The target was a bacterial glycosyl transferase.

Target sequence: MAFVEAQAQQRYRPRPPVPEPARPRLSIVIPTWNGGHKLSATLTHLRDFRARLDFSSEIVVVDDCSERSTQRIAIAFAENNDSTVVLRNETNRGKGHAVARGMLHASGDYRIFVDSDLAYPSCQINKLLLALEAGSDLAIACRVLPESRYVMSPTFFHYLYTRHLMSRLFNLLSQQILLPGILDTQAGLKGFTARAAEIVFSRQTLCGFGFDLECLFIARLHGLKIEQVPVDFYYSDEPSTISFARHGAGMLMDLLRVRLNGARGIYA

Starting nanobody, numbered sequentially along the chain: QVQLQESGGGLVQAGGSLRLSCAASGSISGNDSMTWYRQAPGKQREWVATMNRNGVEFYASSVEGRFTLSRDNAKNTVYLQMNSLKPEDTAVYYCNLVYRGREYWGQGTQVTVSS

The predicted pose of the binder on its target:
């Protein structure tokens, strides 16, 4: 095994081999940055979800250089729950980087990433898994399908109307430029077969929130079958309108960057 | 506890080759993932290559075709063969192992490619 053969002091003596853990059927990848108690709640729900599965699973938490309280939550969870690992970035690298790192580490036959913000009940994971088991290469949550359900606070009515309209306009542009037929590119719940994850995340270049566009575009270029799955979802925290507008501008730049990268053959 | 030690770095002219080694101490299985990262001066650490638990190898597009992973389970060592080196490959290279739910990092080995 990896040895200290060139070690100046001495060669360490390896301990007897430990039996290898079973290869999981499902890997759940959770990117987190300063998630705090939301991460704790997400992990608890996923632990309970995993306990009901009749097949093996693992959890991969990718801590994108969170403050100490979030870091402690992740570490404590991994120490108290089997088949759980925490990967920690030394600096904040962005959600796309964290997802890619987790997906490349994961060893499951099916790999699903989920945001640590409680937006999706854990049972929605089963919907994605069923689509993947039925032959799709990707299964992505699609919040705009007629069967999808969401909960919205009345106090945000005007705020959410403007955001919904802008999101619809962005998606129309995305469909025209990159991803015809994909109705929701940004949902924080997406699943992949092992092969699809390996193809997509080994080619990913975007580290931030635009990575969703890039991943779907790479999948399309490689002929992977993308299933859009209706989901139940919640909004737990609402960002400001200014923050949403700034993310929208960055998303437009990422849209164009992905199109250019595709034209230049970067994703081949 | 597992400790990782990288070696094999050094100075090489463009077009040359180096082989990096990452030796693990302690009791480990050969099936956990091993990853190489690199960090150039003034830049963030970036992913280079992974050998996953299934033995499947993945490479960043910037190094694909030039770098090759291999593993010697008897020595608990993973190798990164780096061919056709370019000045932009100059960086400190870090080995990362995830074993039994814990992440381990080596101290890094310097690779310098002169033009």
């Amino acid at each position: 095994m990896a040895f200290v053969e060139a070690q100046a002091q001495q060669r360490y003596r390896p301990r007897p081999p430990v039996p290898e853990p079973a290869r999981p059927r499902l890997s759940i990848v959770i990117p987190t940055w300063n998630g705090g108690h939301k991460l704790s709640a997400t992990l608890t729900h996923l632990r309970d979800f995993r306990a009901r599965l009749d097949f093996s699973s693992e959890i991969v938490v990718v801590d994108d250089c969170s403050e100490r309280s979030t870091q402690r939550i992740a570490i404590a969870f991994a120490e108290n729950n089997d088949s759980t690992v925490v990967l920690r970035n030394e600096t904040n690298r962005g959600k796309g980087h964290a997802v890619a790192r987790g997906m490349l580490h994961a060893s499951g036959d099916y790999r699903i990433f989920v945001d640590s913000d409680l937006a999706y009940p854990s049972c929605q994971i089963n919907k994605l898994l069923l689509a993947l088991e039925a032959g799709s290469d990707l299964a992505i949550a699609c919040r705009v399908l007629p069967e999808s359900r969401y909960v919205m606070s009345p106090t945000f009515f005007h705020y959410l109307y403007t955001r919904h309209l802008m999101s619809r306009l962005f998606n129309l542009l995305s469909q025209q430029i990159l991803l015809p037929g994909i109705l929701d590119t940004q949902a924080g719940l997406k699943g992949f077969t092992a092969r699809a994850a390996e193809i997509v995340f080994s080619r990913q270049t975007l580290c931030g929130f635009g990575f969703d566009l890039e991943c779907l575009f790479i999948a399309r270029l490689h002929g992977l079958k993308i299933e859009q799955v209706p989901v139940d979802f919640y909004y737990s925290d609402e960002p400001s309108t200014i923050s949403f507008a700034r993310h929208g501008a960055g998303m437009l730049m990422d849209l164009l960057r992905v199109r250019l990268n595709g034209a230049r053959g970067i994703y081949a | 506890q597992v400790q990782l030690q990288e070696s094999g770095g050094g100075l090489v002219q463009a077009g040359g080759s180096l082989r990096l080694s990452c030796a693990a101490s302690g009791s480990i299985s050969g099936n956990d993932s091993m990853t190489w990262y690199r960090q150039a001066p003034g830049k963030q650490r970036e992913w280079v290559a992974t050998m996953n638990r299934n033995g499947v190898e993945f490479y960043a597009s910037s190094v694909e075709g030039r770098f090759t992973l291999s593993r010697d389970n008897a020595k608990n060592t993973v190798y990164l063969q780096m061919n056709s080196l370019k000045p932009e490959d100059t960086a400190v290279y870090y080995c990362n192992l995830v074993y039994r739910g814990r992440e381990y990092w080596g101290q890094g080995t310097q690779v310098t490619v002169s033009s």

All structures and binding effects described here came from computation, and none was measured.

The first variant combined N54A and V56T in CDR2 with R100K in CDR3, and it scored above the starting design in predicted binding. Asn54 had rested against the target's Arg23, whereas alanine found no lasting partner. Position 56 still only grazed the target's Glu198, and position 100 remained uninvolved. The nanobody shifted, and its Arg53 lost a hydrogen bond to the target's Ser107. These contacts did not explain the gain, but all three swaps were carried forward as the baseline.

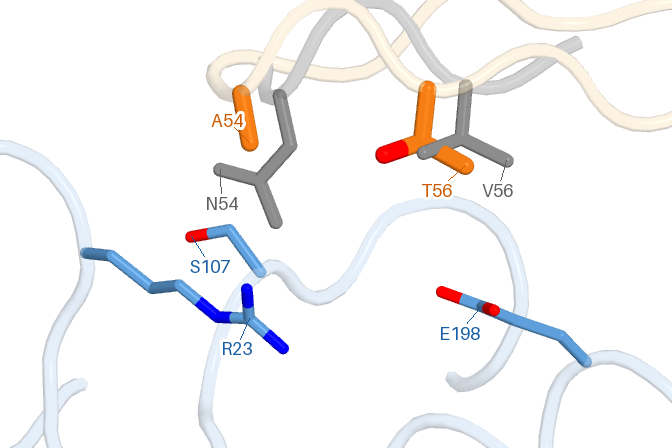
N54A and V56T beside target Arg23, Ser107 and Glu198, with old side chains in gray, new ones in orange and target residues in blue. Throughout, dashed lines are the polar contacts of just the one model drawn; the description keeps to bonds found in a majority of the models.

R53T in CDR2 with G101F in CDR3 brought a large predicted loss. Arg53 had lain loosely by the target's Pro21, Ala22, Pro24, Glu58 and Ser107, and Gly101 had skimmed its Thr84–Val86 strand. The variant could not be placed reliably. Threonine removed a positive charge near Glu58, while phenylalanine may have crowded the strand.

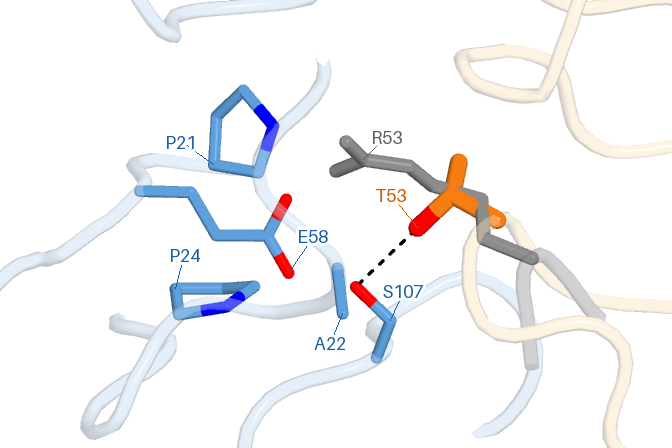
R53T with target Pro21, Ala22, Pro24, Glu58 and Ser107.

The CDR3 swaps G101D and E103Q were predicted to impair binding. Glu103 had lain against the target's Leu87, hydrogen-bonded to its Arg88 backbone and formed a salt bridge with its Arg101. The nanobody now adopted a different pose, with Gln103 merely brushing target Glu198 and Asp101 meeting target Arg195 and Ile199. A new salt bridge to Arg195 apparently did not make up for the interactions lost.

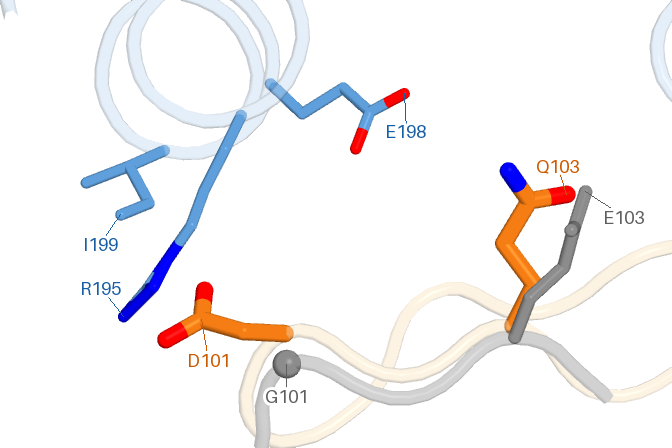
E103Q and G101D with target Arg195, Glu198 and Ile199, the old binder overlaid on the new pose.

V98W and E103L, also in CDR3, scored far below the baseline in predicted binding. Val98 had fitted against the target's Val85 and His105, where tryptophan may have been too large. Leucine kept none of the charge that paired Glu103 with target Arg101. No dependable pose emerged.

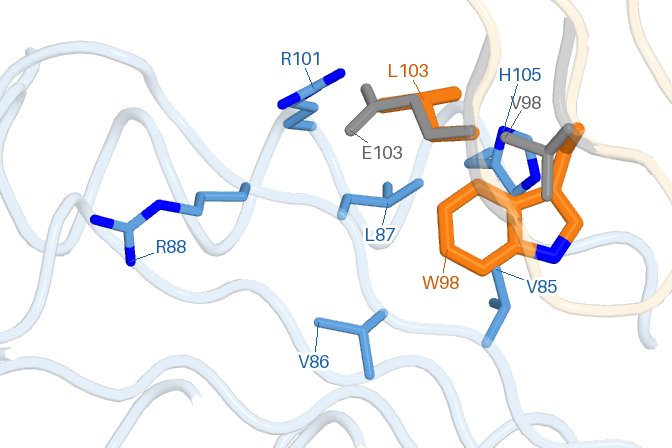
V98W and E103L overlaid on the earlier pose, with target Val85, Leu87, Arg88, Arg101 and His105.

Pairing R53K with F58R in CDR2 was predicted to be highly damaging. Phe58 had leaned on the target's Glu198, so arginine might have offered a salt bridge, and lysine preserved the charge at 53. Yet the model found no convincing placement, suggesting that matching charges alone was not enough.

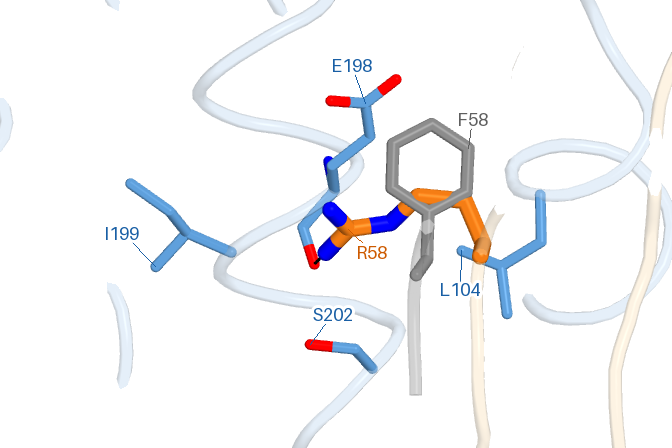
F58R with target Leu104, Glu198, Ile199 and Ser202.

Y59F in CDR2 and E103H in CDR3 were predicted to impair binding severely, leaving the pose uncertain. Tyr59 had made only glancing contact with the target's Ser202. Histidine could not replace the negative charge that Glu103 presented to target Arg101, which made that swap the likelier cause, although neither was tested alone.

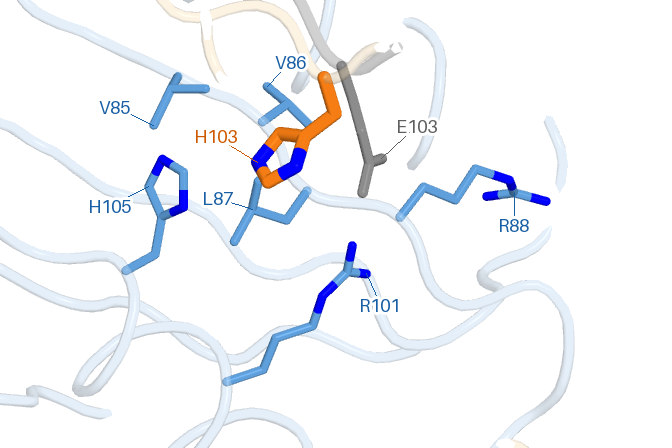
E103H overlaid on the earlier pose, with target Leu87, Arg88, Arg101 and His105.

With S33G in CDR1 and G101L in CDR3, predicted binding fell far below the baseline. Glycine removed Ser33's light touch on the target's His105, while leucine added bulk beside the Thr84–Val86 strand. The complex had no reliable arrangement, perhaps because CDR3 needed the small size or flexibility of Gly101.

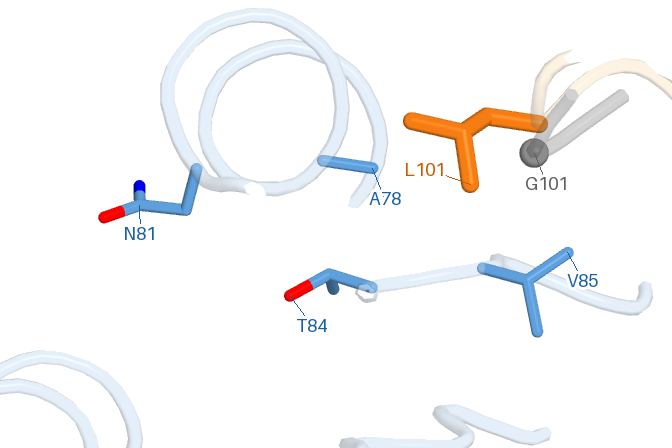
G101L with target Ala78, Asn81, Thr84 and Val85.

The CDR2 pair R53V and F58K produced a large predicted loss. Valine lacked arginine's reach and charge near the target's Glu58, and lysine exchanged the ring lying on target Glu198 for a flexible, charged chain. With no trustworthy pose, neither effect could be confirmed.

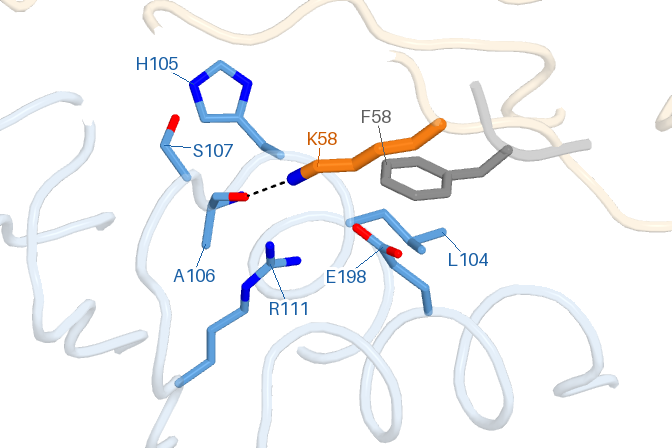
F58K with target Leu104, His105, Ser107, Arg111 and Glu198.

R53L with F58H was predicted to be strongly damaging. Histidine retained a ring at the position facing the target's Glu198, and leucine offered a greasy surface to its Pro21 and Pro24, but the nanobody again failed to settle. Since Arg53 and Phe58 had changed together each time, their contributions could not be separated.

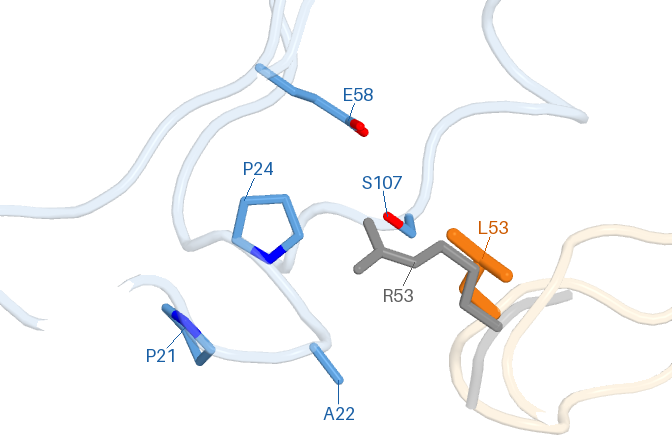
R53L overlaid on the earlier pose, with target Pro21, Ala22, Pro24, Glu58 and Ser107.

The CDR1 swaps N31S and S33T were predicted to be advantageous. Position 31 gave up a faint contact with the target's Ala22, while Thr33 sat against target His105, which serine had only brushed. Threonine's extra methyl group plausibly improved that fit while preserving a hydroxyl. Both swaps entered the baseline.

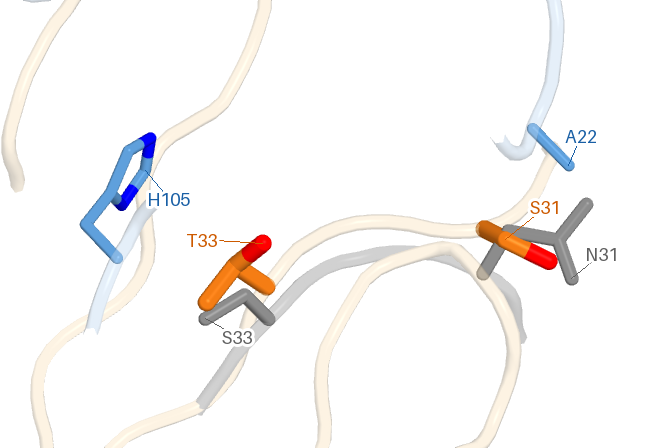
S33T and N31S with target Ala22 and His105.

N52E and A54Y in CDR2 scored below this new baseline in predicted binding. Asn52 had been loosely near the target's Ala106, Ser107, Arg111 and Glu198, and Ala54 had by now settled against its Arg23. Glu52 formed a salt bridge with Arg23 and touched Ser107. Tyr54 spread over Ala22, Arg23, Pro24 and Ser107 and hydrogen-bonded to the Ala22 backbone. The richer contacts left the loss unexplained.

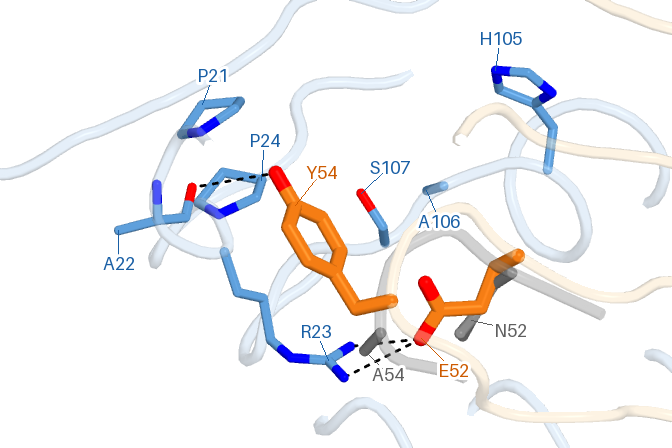
A54Y and N52E with target Ala22, Arg23, Pro24 and Ser107.

F58T and Y59R in CDR2 gave a large predicted gain. Phe58 had contacted the target's Leu104 and Glu198, and threonine kept only Glu198. Arg59, like tyrosine before it, just reached target Ser202. Elsewhere, the nanobody's Arg53 gained a backbone hydrogen bond with target Ser107, so the pair may have helped by letting CDR2 seat better. Both swaps were kept in the baseline.

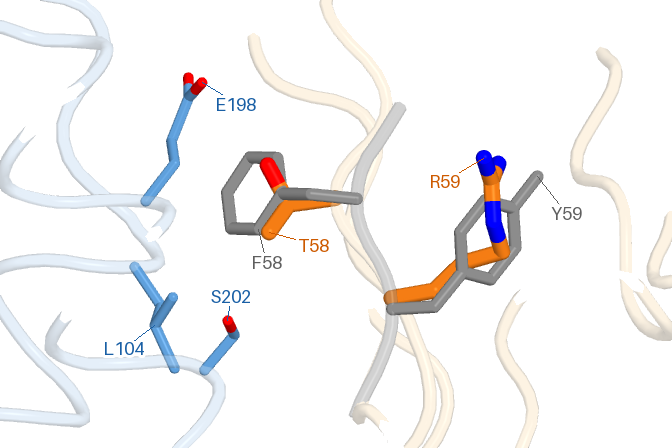
F58T and Y59R with target Leu104, Glu198 and Ser202.

Combining N52G and R59I in CDR2 was predicted to impair binding sharply. Glycine removed the side chain that now rested on the target's Ser107 and may have loosened the loop. Isoleucine replaced a charged residue near target Ser202 with a branched, hydrophobic one. The resulting pose was too uncertain to interpret.

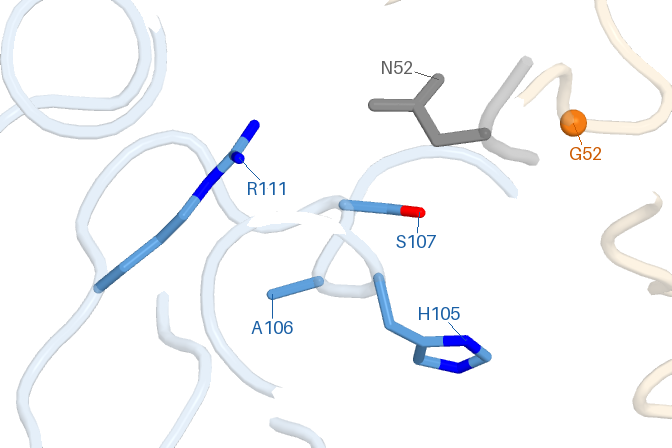
N52G overlaid on the earlier pose, with target His105, Ala106, Ser107 and Arg111.

T56D and T58D, both in CDR2, scored far below the baseline in predicted binding. Thr58 had lain against the target's Glu198, and Thr56 had been close to both Glu198 and Arg23. Placing aspartates beside that glutamate probably caused repulsion, and no credible pose was found.

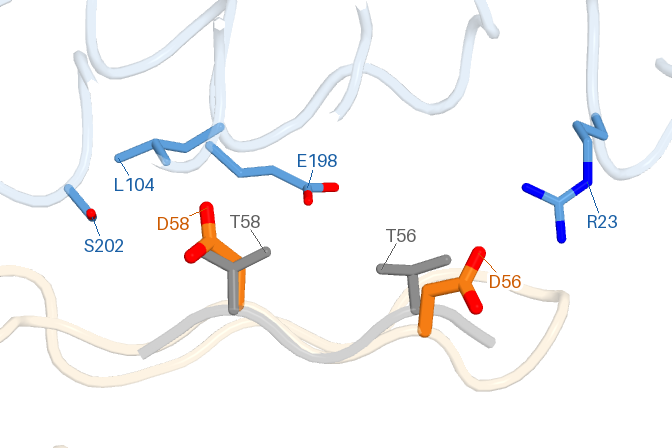
T58D and T56D overlaid on the earlier pose, with target Arg23, Leu104, Glu198 and Ser202.

A54P in CDR2 with E103D in CDR3 led to a large predicted loss. Ala54 had touched the target's Arg23 and shared a backbone hydrogen bond with its Ala22. Proline, which has no backbone NH, kept neither contact. Asp103 retained the glutamate's partners and added a backbone bond to target Val86. However, the nanobody's Thr33, Tyr37 and Gln44 lost hydrogen bonds to target His105, Arg101 and Arg93, respectively. Either the rigid proline or the shorter acid could have disturbed the wider fit.

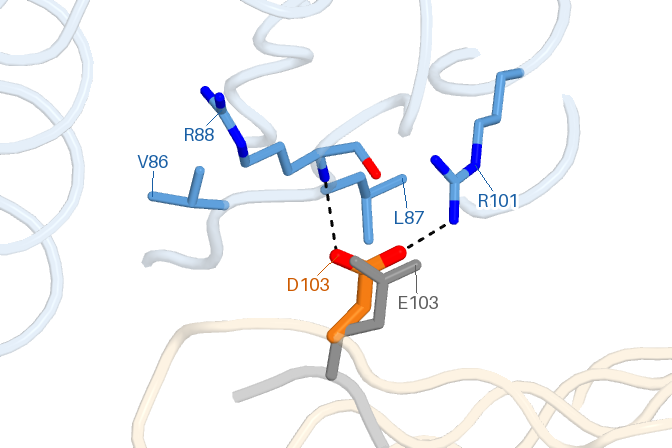
E103D with target Val86, Leu87, Arg88 and Arg101.

D32T and T33D in CDR1, together with G101K in CDR3, were predicted to be very damaging. Position 32 stayed clear of the target. Asp33 still lay against and hydrogen-bonded to target His105, though the bond was no longer to its backbone. Lys101 reached the backbones of target Ala78 and Asn81 and formed a salt bridge with Asp82. Meanwhile, the nanobody's Arg53 lost its hold on target Ala22 and Ser107, suggesting that the new contacts came at the expense of CDR2.

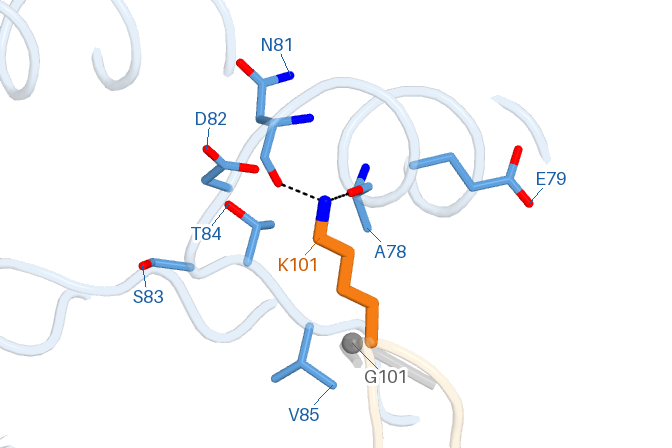
G101K with target Ala78, Asn81, Asp82 and the neighbouring Thr84 and Val85.

R53G in CDR2 with V98T and G101L in CDR3 scored far below the baseline in predicted binding. In the baseline, Arg53 formed a salt bridge with the target's Glu58, hydrogen-bonded with Pro21 and Ser107, and lay against Ala22. Glycine removed that whole side chain, Thr98 put a hydroxyl by target Val85, and Leu101 again added bulk near the strand. The model could not position this variant with confidence.

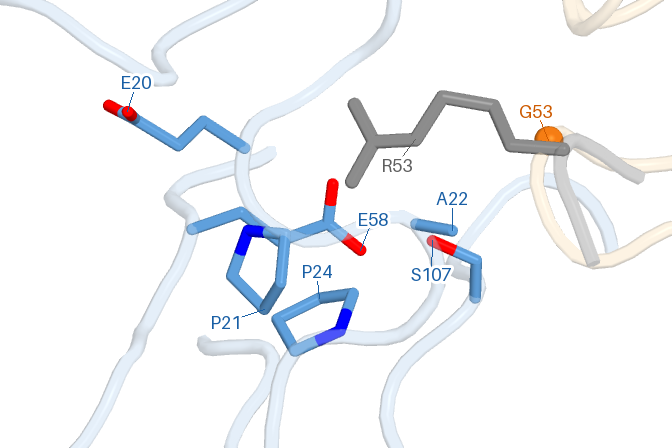
R53G with target Pro21, Ala22, Pro24, Glu58 and Ser107.

The best design overall carried N31S, S33T, N54A, V56T, F58T, Y59R and R100K. It scored far above the start in predicted binding, and its interface was modelled with confidence.

Final sequence: QVQLQESGGGLVQAGGSLRLSCAASGSISGSDTMTWYRQAPGKQREWVATMNRAGTETRASSVEGRFTLSRDNAKNTVYLQMNSLKPEDTAVYYCNLVYKGREYWGQGTQVTVSS

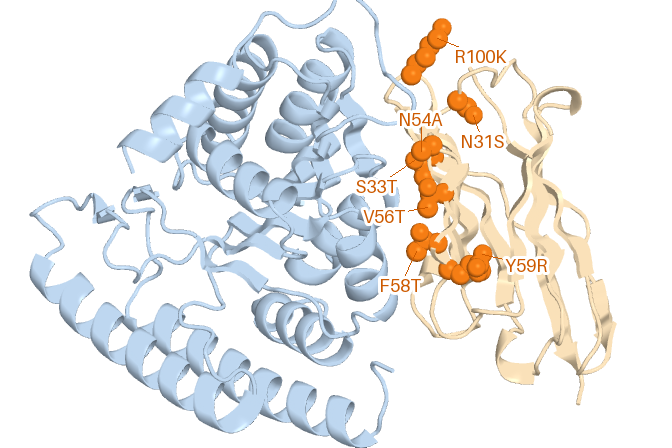
The final complex, with the target in pale blue, the binder in pale orange and side chains that differ from the start as orange spheres.

The predictions favored a binder that engaged this target through both framework and loops. In the framework, which was never varied, Tyr37 hydrogen-bonded to target Arg101, Gln44 and Arg45 held Arg93, Arg45 paired with Glu90, and Trp47 covered Leu104 and Ser202. In CDR3, the preferred residues were glutamate at 103 for target Arg101, Leu87 and Arg88, a compact hydrophobic valine at 98 for Val85 and His105, and glycine at 101. In CDR1, threonine at 33 suited His105. In CDR2, the predictions favored asparagine at 52 against Ser107, arginine at 53 reaching Glu58, alanine at 54 with its backbone free to bond to Ala22, and small, neutral threonine at 58 against Glu198, accompanied by arginine at 59.

The predictions argued against replacing Arg53 or Glu103, even with a like charge, enlarging Val98 or Gly101, putting proline at 54, or placing acids beside target Glu198. Because swaps always came in groups, these preferences remained inferences. Added contacts repeatedly accompanied predicted losses, while the gains came with modest side chains that left the main interface in place.